Nanobody recognition of a DUF6922 protein

The target was a DUF6922 domain-containing protein from Candidatus Gottesmanbacteria: MENAKLPTSLPREFYRYFWDVNAEKLNPAEHPKYVINRLMNIGNVPSIRWMRQSFSQELIVETVKTVRDFSSTTAMFWAHFYHIPREEVTCMQEPYLSMRRKFWHD

The starting nanobody was: QVQLQESGGGLVQAGGSLRLSCAASGRTSSLYSMGWFRQAPGKEREFVATVRLNYGLTVYADFVKGRFTLSRDNAKNMVYLQMNSLKPEDTAVYYCGASNSRRIGRRVRGYNYWGQGTQVTVSS

Co-folded model of the target and the binder:
């Protein structure tokens, strides 16, 4: 996958995943980790494919490592997929791991 | 538990500025979002501005139109609302809200920690 210029708008078919903002005005180039995180948590196959085509693997891996806004199942899946050591993934460490077990829907 | 304390409200002439502050204490590491809401007499509490704490992503209500700026000081667990070009219709009690839900957005309904509010009154 070649690292193309970052997208500056979301495809319309993915707006539904971004209900907490005005998806039409969202610029993925300004907040790439937010977009990557959201699609990794709740996106469909086409949105995941678009994500992987639109952002570098380095940026995607950095998102998995550093963003704490993942379900534990989602974090475990993507860490395994990208071969990221568990100890390098923030949301798989305490206290976040303990908080996940208490609030199993988040 | 999380406690929120607002300050910085007051009386100001139209066209003037105020800076609201919100101090968060307690289990602040559990929070995903913080922001400002307002309630005028006889009206429902409405969204003004929020920030997603993980990303620094700020979202403003349409009526703000660039007049207000939300910022934060993570070291002090503080969130600020700089309000410029104030209009009489901005008169309201301003509330700091916070949420520990990853799915929260611009809706009042998802915010489960609130301060007591600070009055902003804009006169001509």
């Amino acid at each position: 996958m070649e690292n193309a210029k970052l997208p500056t708008s979301l495809p319309r078919e993915f707006y539904r995943y971004f209900w907490d903002v005005n998806a039409e005005k969202l610029n993925p180039a300004e907040h790439p980790k937010y977009v990557i995180n959201r699609l990794m948590n709740i996106g469909n196959v086409p949105s995941i494919r678009w994500m992987r085509q639109s952002f570098s693997q380095e940026l995607i891996v950095e998102t998995v490592k550093t963003v704490r806004d993942f379900s534990s199942t989602t974090a475990m899946f993507w860490a395994h997929f990208y071969h990221i050591p568990r100890e390098e993934v923030t949301c798989m460490q305490e206290p976040y791991l303990s908080m996940r077990r208490k609030f199993w829907h988040d | 538990q999380v406690q929120l304390q607002e300050s910085g409200g007051g009386l100001v002439q139209a066209g003037g500025s105020l800076r609201l502050s919100c101090a968060a204490s307690g289990r602040t590491s559990s929070l995903y979002s913080m922001g400002w809401f307002r309630q005028a007499p006889g009206k429902e509490r409405e969204f003004v501005a929020t920030v997603r704490l993980n990303y620094g992503l700020t979202v403003y209500a349409d009526f703000v139109k660039g007049r207000f700026t939300l910022s934060r000081d993570n070291a002090k667990n503080m969130v600020y609302l700089q309000m410029n070009s104030l209009k009489p219709e901005d008169t309201a009690v301003y509330y700091c809200g916070a949420s520990n839900s990853r799915r929260i957005g611009r809706r009042v309904r998802g915010y489960n920690y609130w301060g007591q509010g600070t009055q902003v009154t804009v006169s001509s």

The target site combined helical residues (Lys33, Tyr34, Asn37, Arg38, Pro95, Tyr96, Met99) with loop residues (Trp19 to Asn22, Leu26, His31, Val67 to Asp69). Numbering is sequential along each chain, not by an antibody scheme. Each candidate carried one nanobody mutation and was compared with the incumbent, the best design so far. However credible they seem, all structures and binding effects here were computed, not measured.

1. The first candidate carried p.Tyr55Asn in CDR2. Tyr55 lay against target Lys33, Tyr34, Asn37 and Val67 and hydrogen-bonded to Asn37 and Asp69. Upon mutation, the complex was predicted to form far less readily, and the starting design stayed. No reliable binding arrangement emerged. Asparagine can hydrogen-bond, but probably lacked the ring's reach and surface.

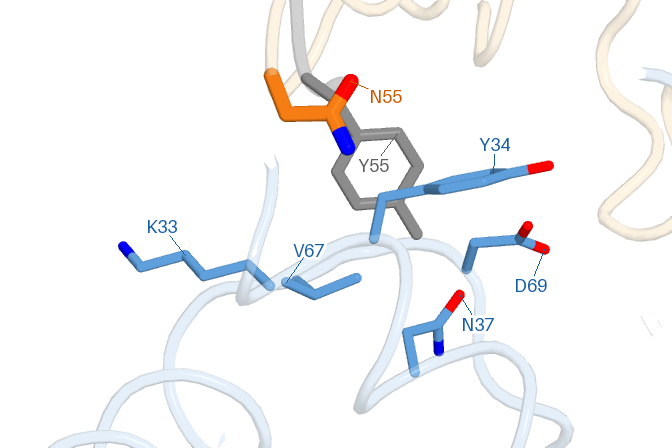
The p.Tyr55Asn site, with the old side chain gray, the new one orange, and target Lys33, Tyr34, Asn37, Val67 and Asp69 blue. Throughout, dashed lines are the polar contacts of just the one model drawn; the discussion ignores those that don't recur across predictions.

2. Consider p.Tyr55Arg, which replaced the same ring between target Lys33, Tyr34, Asn37 and Val67. It greatly hurt predicted binding and was dropped. The nanobody's placement was again uncertain. Length apparently could not replace an aromatic face, and a positive charge may have been unwelcome beside Lys33.

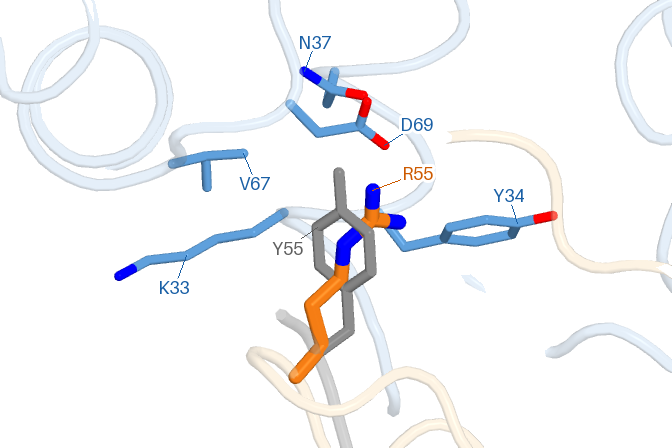
The p.Tyr55Arg variant laid onto the earlier design's pose, with target Lys33, Tyr34, Asn37, Val67 and Asp69.

3. In CDR1, p.Ser29Tyr replaced a serine whose backbone hydrogen-bonded to target Arg68. So edited, the nanobody was expected to bind more strongly, and it became the incumbent. Tyr29 kept that bond and reached target Pro95, Tyr96 and Met99, while nanobody Arg27 came near the like-charged target Lys102. Covering a largely nonpolar patch beyond serine's reach probably supplied the gain.

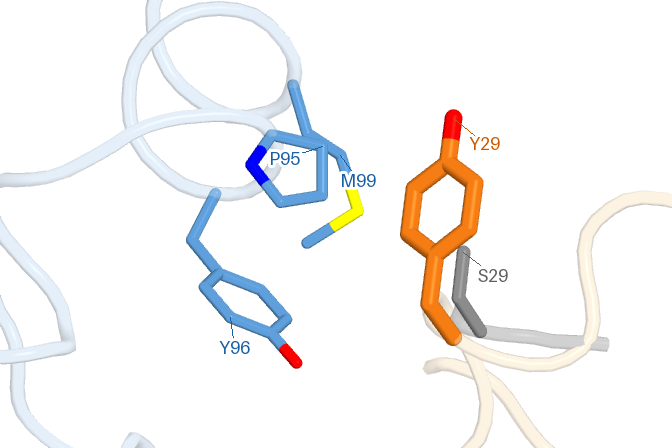
The p.Ser29Tyr site with target Pro95, Tyr96 and Met99.

4. The mutation p.Tyr29Phe removed the hydroxyl from the ring resting on target Pro95, Tyr96 and Met99. The modelled complex formed about as readily, and Tyr29 was retained. Phe29 kept the backbone bond and touched Pro95 and Met99 but not Tyr96, while nanobody Arg27 no longer approached target Lys102. The hydroxyl seemed dispensable.

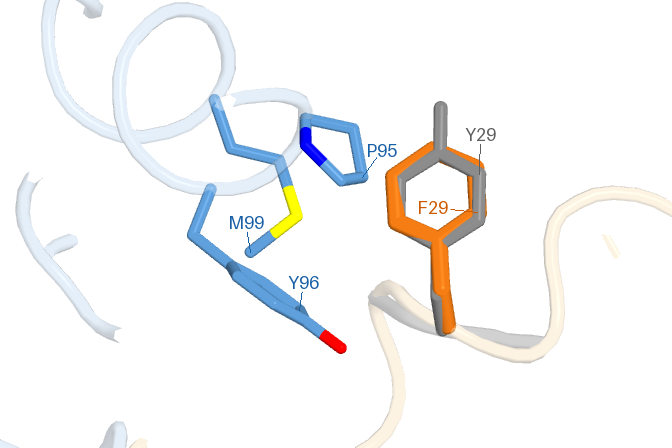
The p.Tyr29Phe site with target Pro95, Tyr96 and Met99.

5. Next came p.Arg52Leu in CDR2, where arginine formed salt bridges with target Asp20 and Asp69 but sat near Arg38. The mutation helped predicted binding and was carried forward. Leu52 nestled against target Tyr34. Nanobody Tyr32 left Arg68 and hydrogen-bonded to Asp20 and Arg38, and nanobody Leu57 met Val21. Nonpolar contact and relief of repulsion may have outweighed the salt bridges, which often yield little once the cost of shedding water is paid.

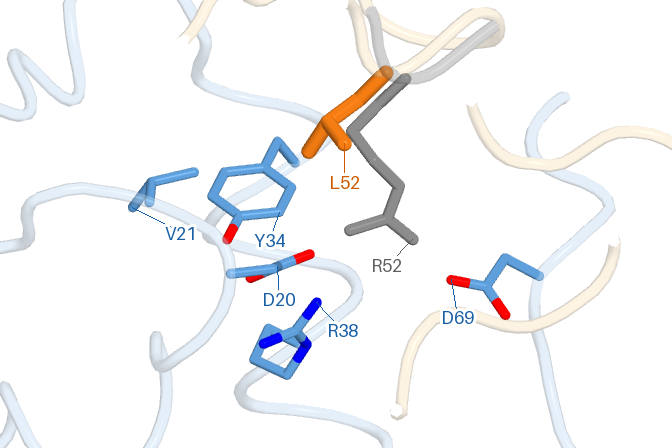
The p.Arg52Leu site with target Asp20, Val21, Tyr34, Arg38 and Asp69.

6. With p.Tyr55Glu, an acid replaced the tyrosine, which now contacted target Lys33, Tyr34 and Val67 and hydrogen-bonded to Asn37 and, through its backbone, His31. This nanobody was expected to bind far less strongly and was set aside. It found no dependable position on the target. Since neither charge had served here, loss of the ring was the likelier cause.

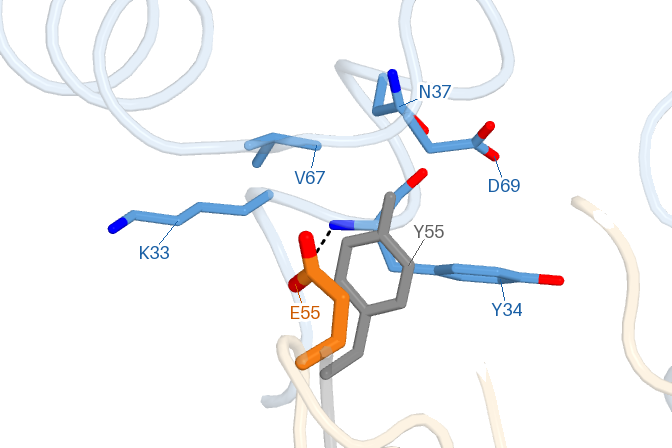
The p.Tyr55Glu site with target Lys33, Tyr34, Asn37, Val67 and Asp69.

7. The neighbouring mutation p.Asn54Asp altered a residue that by now only grazed target Arg68. Upon this change, the complex was predicted to form more readily, making a new incumbent. Asp54 lay against Arg68 in a salt bridge. Nanobody Tyr32 returned to Arg68, giving up its bonds to Asp20 and Arg38, while Leu57 left Val21. Nanobody Arg103 met target Trp19 and Asp20. Adding a complementary charge with little change in shape probably drove the improvement.

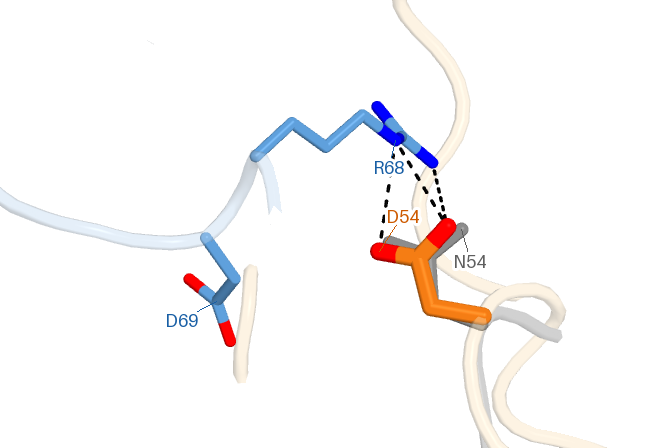
The p.Asn54Asp site with target Arg68 and Asp69.

8. In CDR3, p.Arg102Lys exchanged an arginine that touched target Asp69 and formed a salt bridge with it. Predicted binding hardly changed, and arginine stayed. Lysine preserved both interactions, suggesting that arginine's particular geometry was unnecessary.

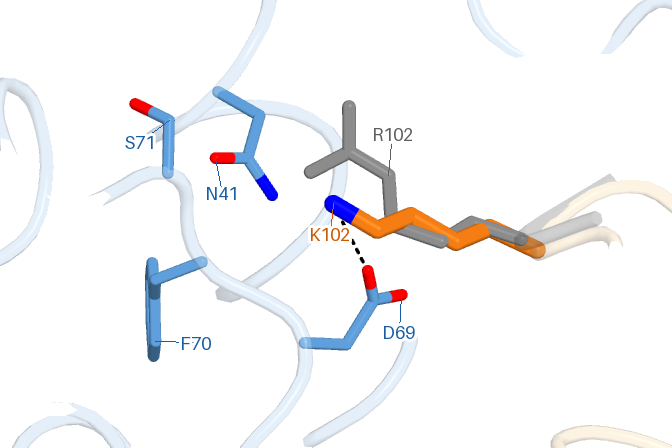
The p.Arg102Lys site with target Asn41, Asp69, Phe70 and Ser71.

9. The mutation p.Asp54Gly removed the side chain paired with target Arg68. So edited, the nanobody was expected to bind less strongly, and Asp54 was kept. Gly54 made no lasting contact, and nanobody Tyr32 and Ile104 lost their hold on target Arg68 and Asp20, respectively. This supported a role for the salt bridge, although glycine may also have loosened the loop.

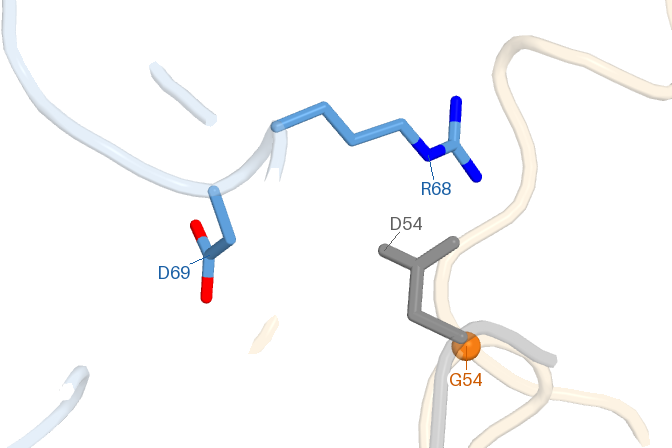
The p.Asp54Gly site with target Arg68 and Asp69.

10. In CDR1, p.Leu31Ile changed a residue that engaged target Arg68 only through a backbone hydrogen bond. Upon mutation, the modelled complex formed more readily, and this candidate became the incumbent. Ile31 made the same bond and nothing new, so the contacts did not explain the gain.

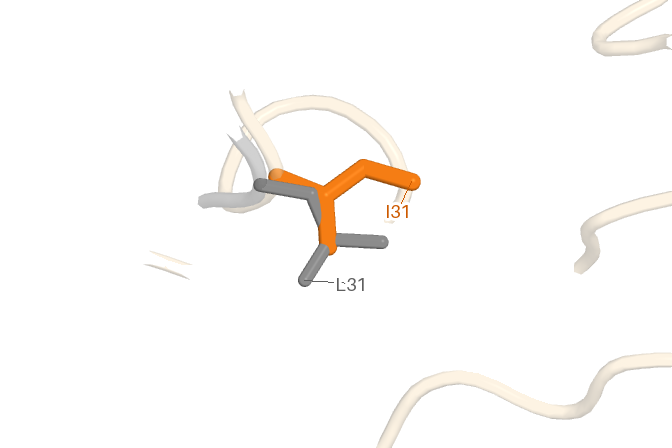
The p.Leu31Ile site, with no target residue close enough to be drawn.

11. Consider p.Leu57Gln in CDR2, where leucine rested against target His31 and Tyr34. It severely hurt predicted binding and was rejected. No trustworthy arrangement of the complex emerged. A polar amide was probably a poor substitute for hydrocarbon against these rings, despite its similar size.

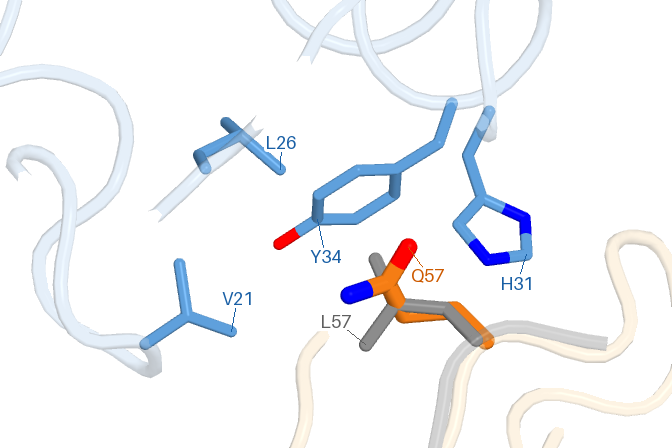
The p.Leu57Gln site with target Val21, Leu26, His31 and Tyr34.

12. The CDR3 mutation p.Arg103Asp reversed a charge lying against target Trp19, Asp20 and the like-charged Arg38. This nanobody was expected to bind about as strongly, so Arg103 remained. Asp103 still touched Trp19 and formed a salt bridge with Arg38, but now sat near the like-charged Asp20. One repulsion had apparently been traded for another.

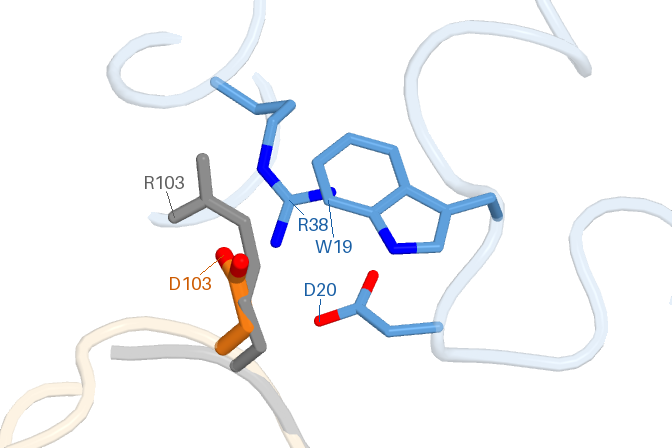
The p.Arg103Asp site with target Trp19, Asp20 and Arg38.

13. With p.Tyr29Gln, an amide replaced the ring covering target Pro95, Tyr96 and Met99. The complex was predicted to form about as readily, and the incumbent stood. Gln29 kept the backbone bond to Arg68 but touched only Tyr96 of that patch. Reaching the patch thus seemed more important than being aromatic or covering it fully.

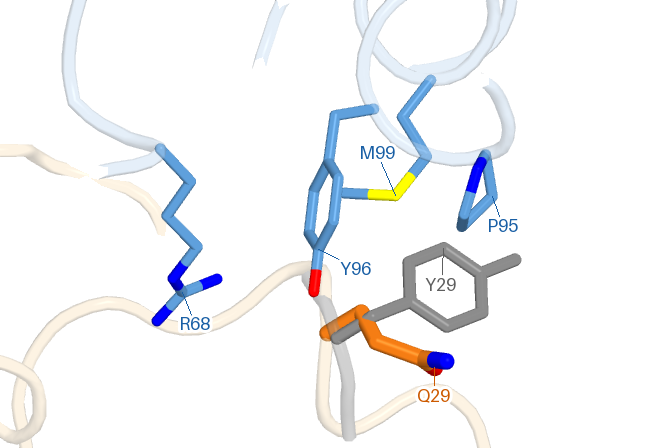
The p.Tyr29Gln site with target Arg68, Pro95, Tyr96 and Met99.

14. Next, p.Tyr55Ala cut back to a methyl group the side chain held among target Lys33, Tyr34, Asn37 and Val67. It greatly hurt predicted binding and was discarded. Ala55 touched only Tyr34, and the hydrogen bonds to His31 and Asn37 were gone. As alanine added neither charge nor bulk, the result pointed to the missing tyrosine itself.

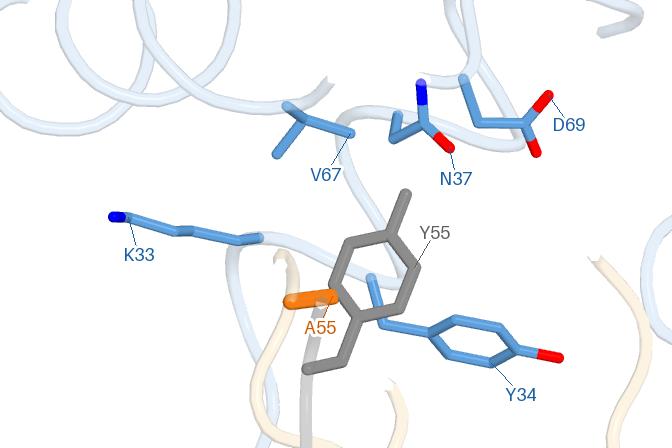
The p.Tyr55Ala site with target Lys33, Tyr34, Asn37, Val67 and Asp69.

15. The mutation p.Arg102His revisited the salt bridge to target Asp69. So edited, the nanobody was expected to bind about as strongly, and arginine was retained. His102 touched Asp69 and hydrogen-bonded to it, while nanobody Asp54 gained a hydrogen bond to the backbone of target Arg68. A polar partner for Asp69 appeared sufficient, even without a full charge.

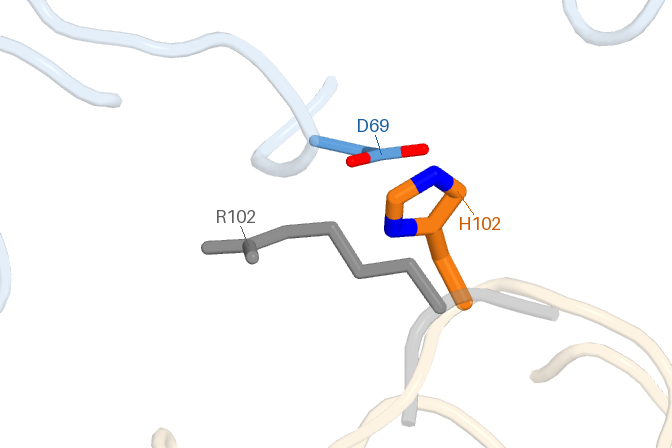
The p.Arg102His site with target Asp69.

16. The mutation p.Ile31Tyr enlarged a residue whose only link was its backbone bond to target Arg68. The modelled complex formed about as readily, and Ile31 stayed. Tyr31 kept that bond and added nothing, consistent with a side chain lying outside the interface.

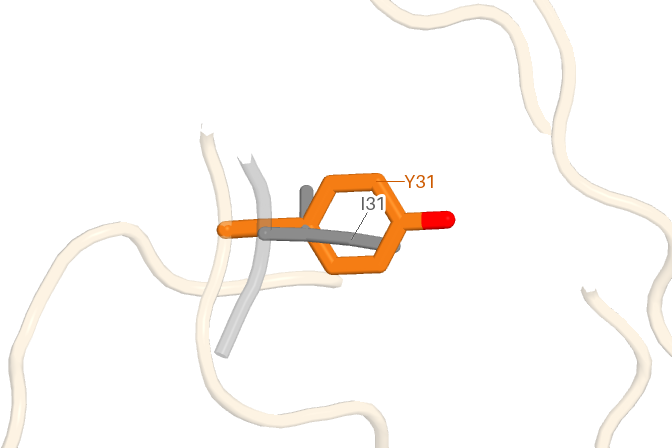
The p.Ile31Tyr site, with no target residue close enough to be drawn.

The best design overall was candidate 10, carrying p.Ser29Tyr/p.Leu31Ile/p.Arg52Leu/p.Asn54Asp. It was predicted to bind far better than the starting nanobody, with a confidently modelled interface.

Its sequence was: QVQLQESGGGLVQAGGSLRLSCAASGRTYSIYSMGWFRQAPGKEREFVATVLLDYGLTVYADFVKGRFTLSRDNAKNMVYLQMNSLKPEDTAVYYCGASNSRRIGRRVRGYNYWGQGTQVTVSS

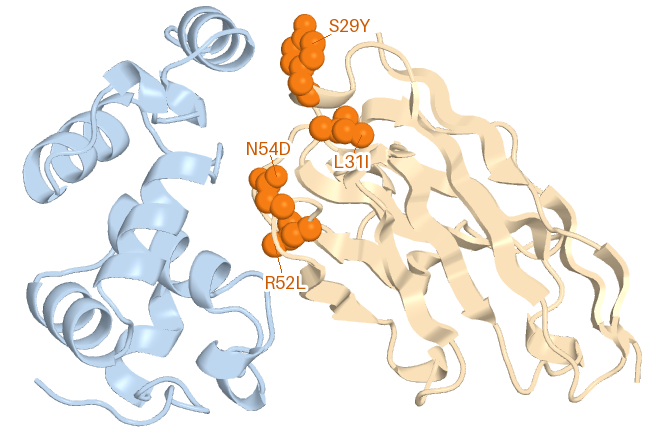
The final complex, with the target pale blue, the nanobody pale orange, and side chains differing from the start as orange spheres.

The predictions favored a nonpolar CDR2 surface around target Tyr34, built from nanobody Tyr55, Leu57 and Leu52. Tyr55 tolerated none of its replacements, though no other aromatic residue was tried. They also favored an acid at nanobody position 54 facing target Arg68, which the backbones of residues 29 and 31 held as well.

Elsewhere the predicted preferences were looser. Nanobody position 29 suited a side chain long enough to reach the patch around target Tyr96. At position 31, isoleucine surpassed leucine and tyrosine matched it, for reasons the contacts did not reveal. Position 102 accepted arginine, lysine or histidine opposite target Asp69, and position 103 accepted either charge between target Asp20 and Arg38. The choices to avoid, by these predictions, were small, polar or charged substitutes for Tyr55, a polar amide at 57, glycine at 54, and arginine at 52 beside target Arg38.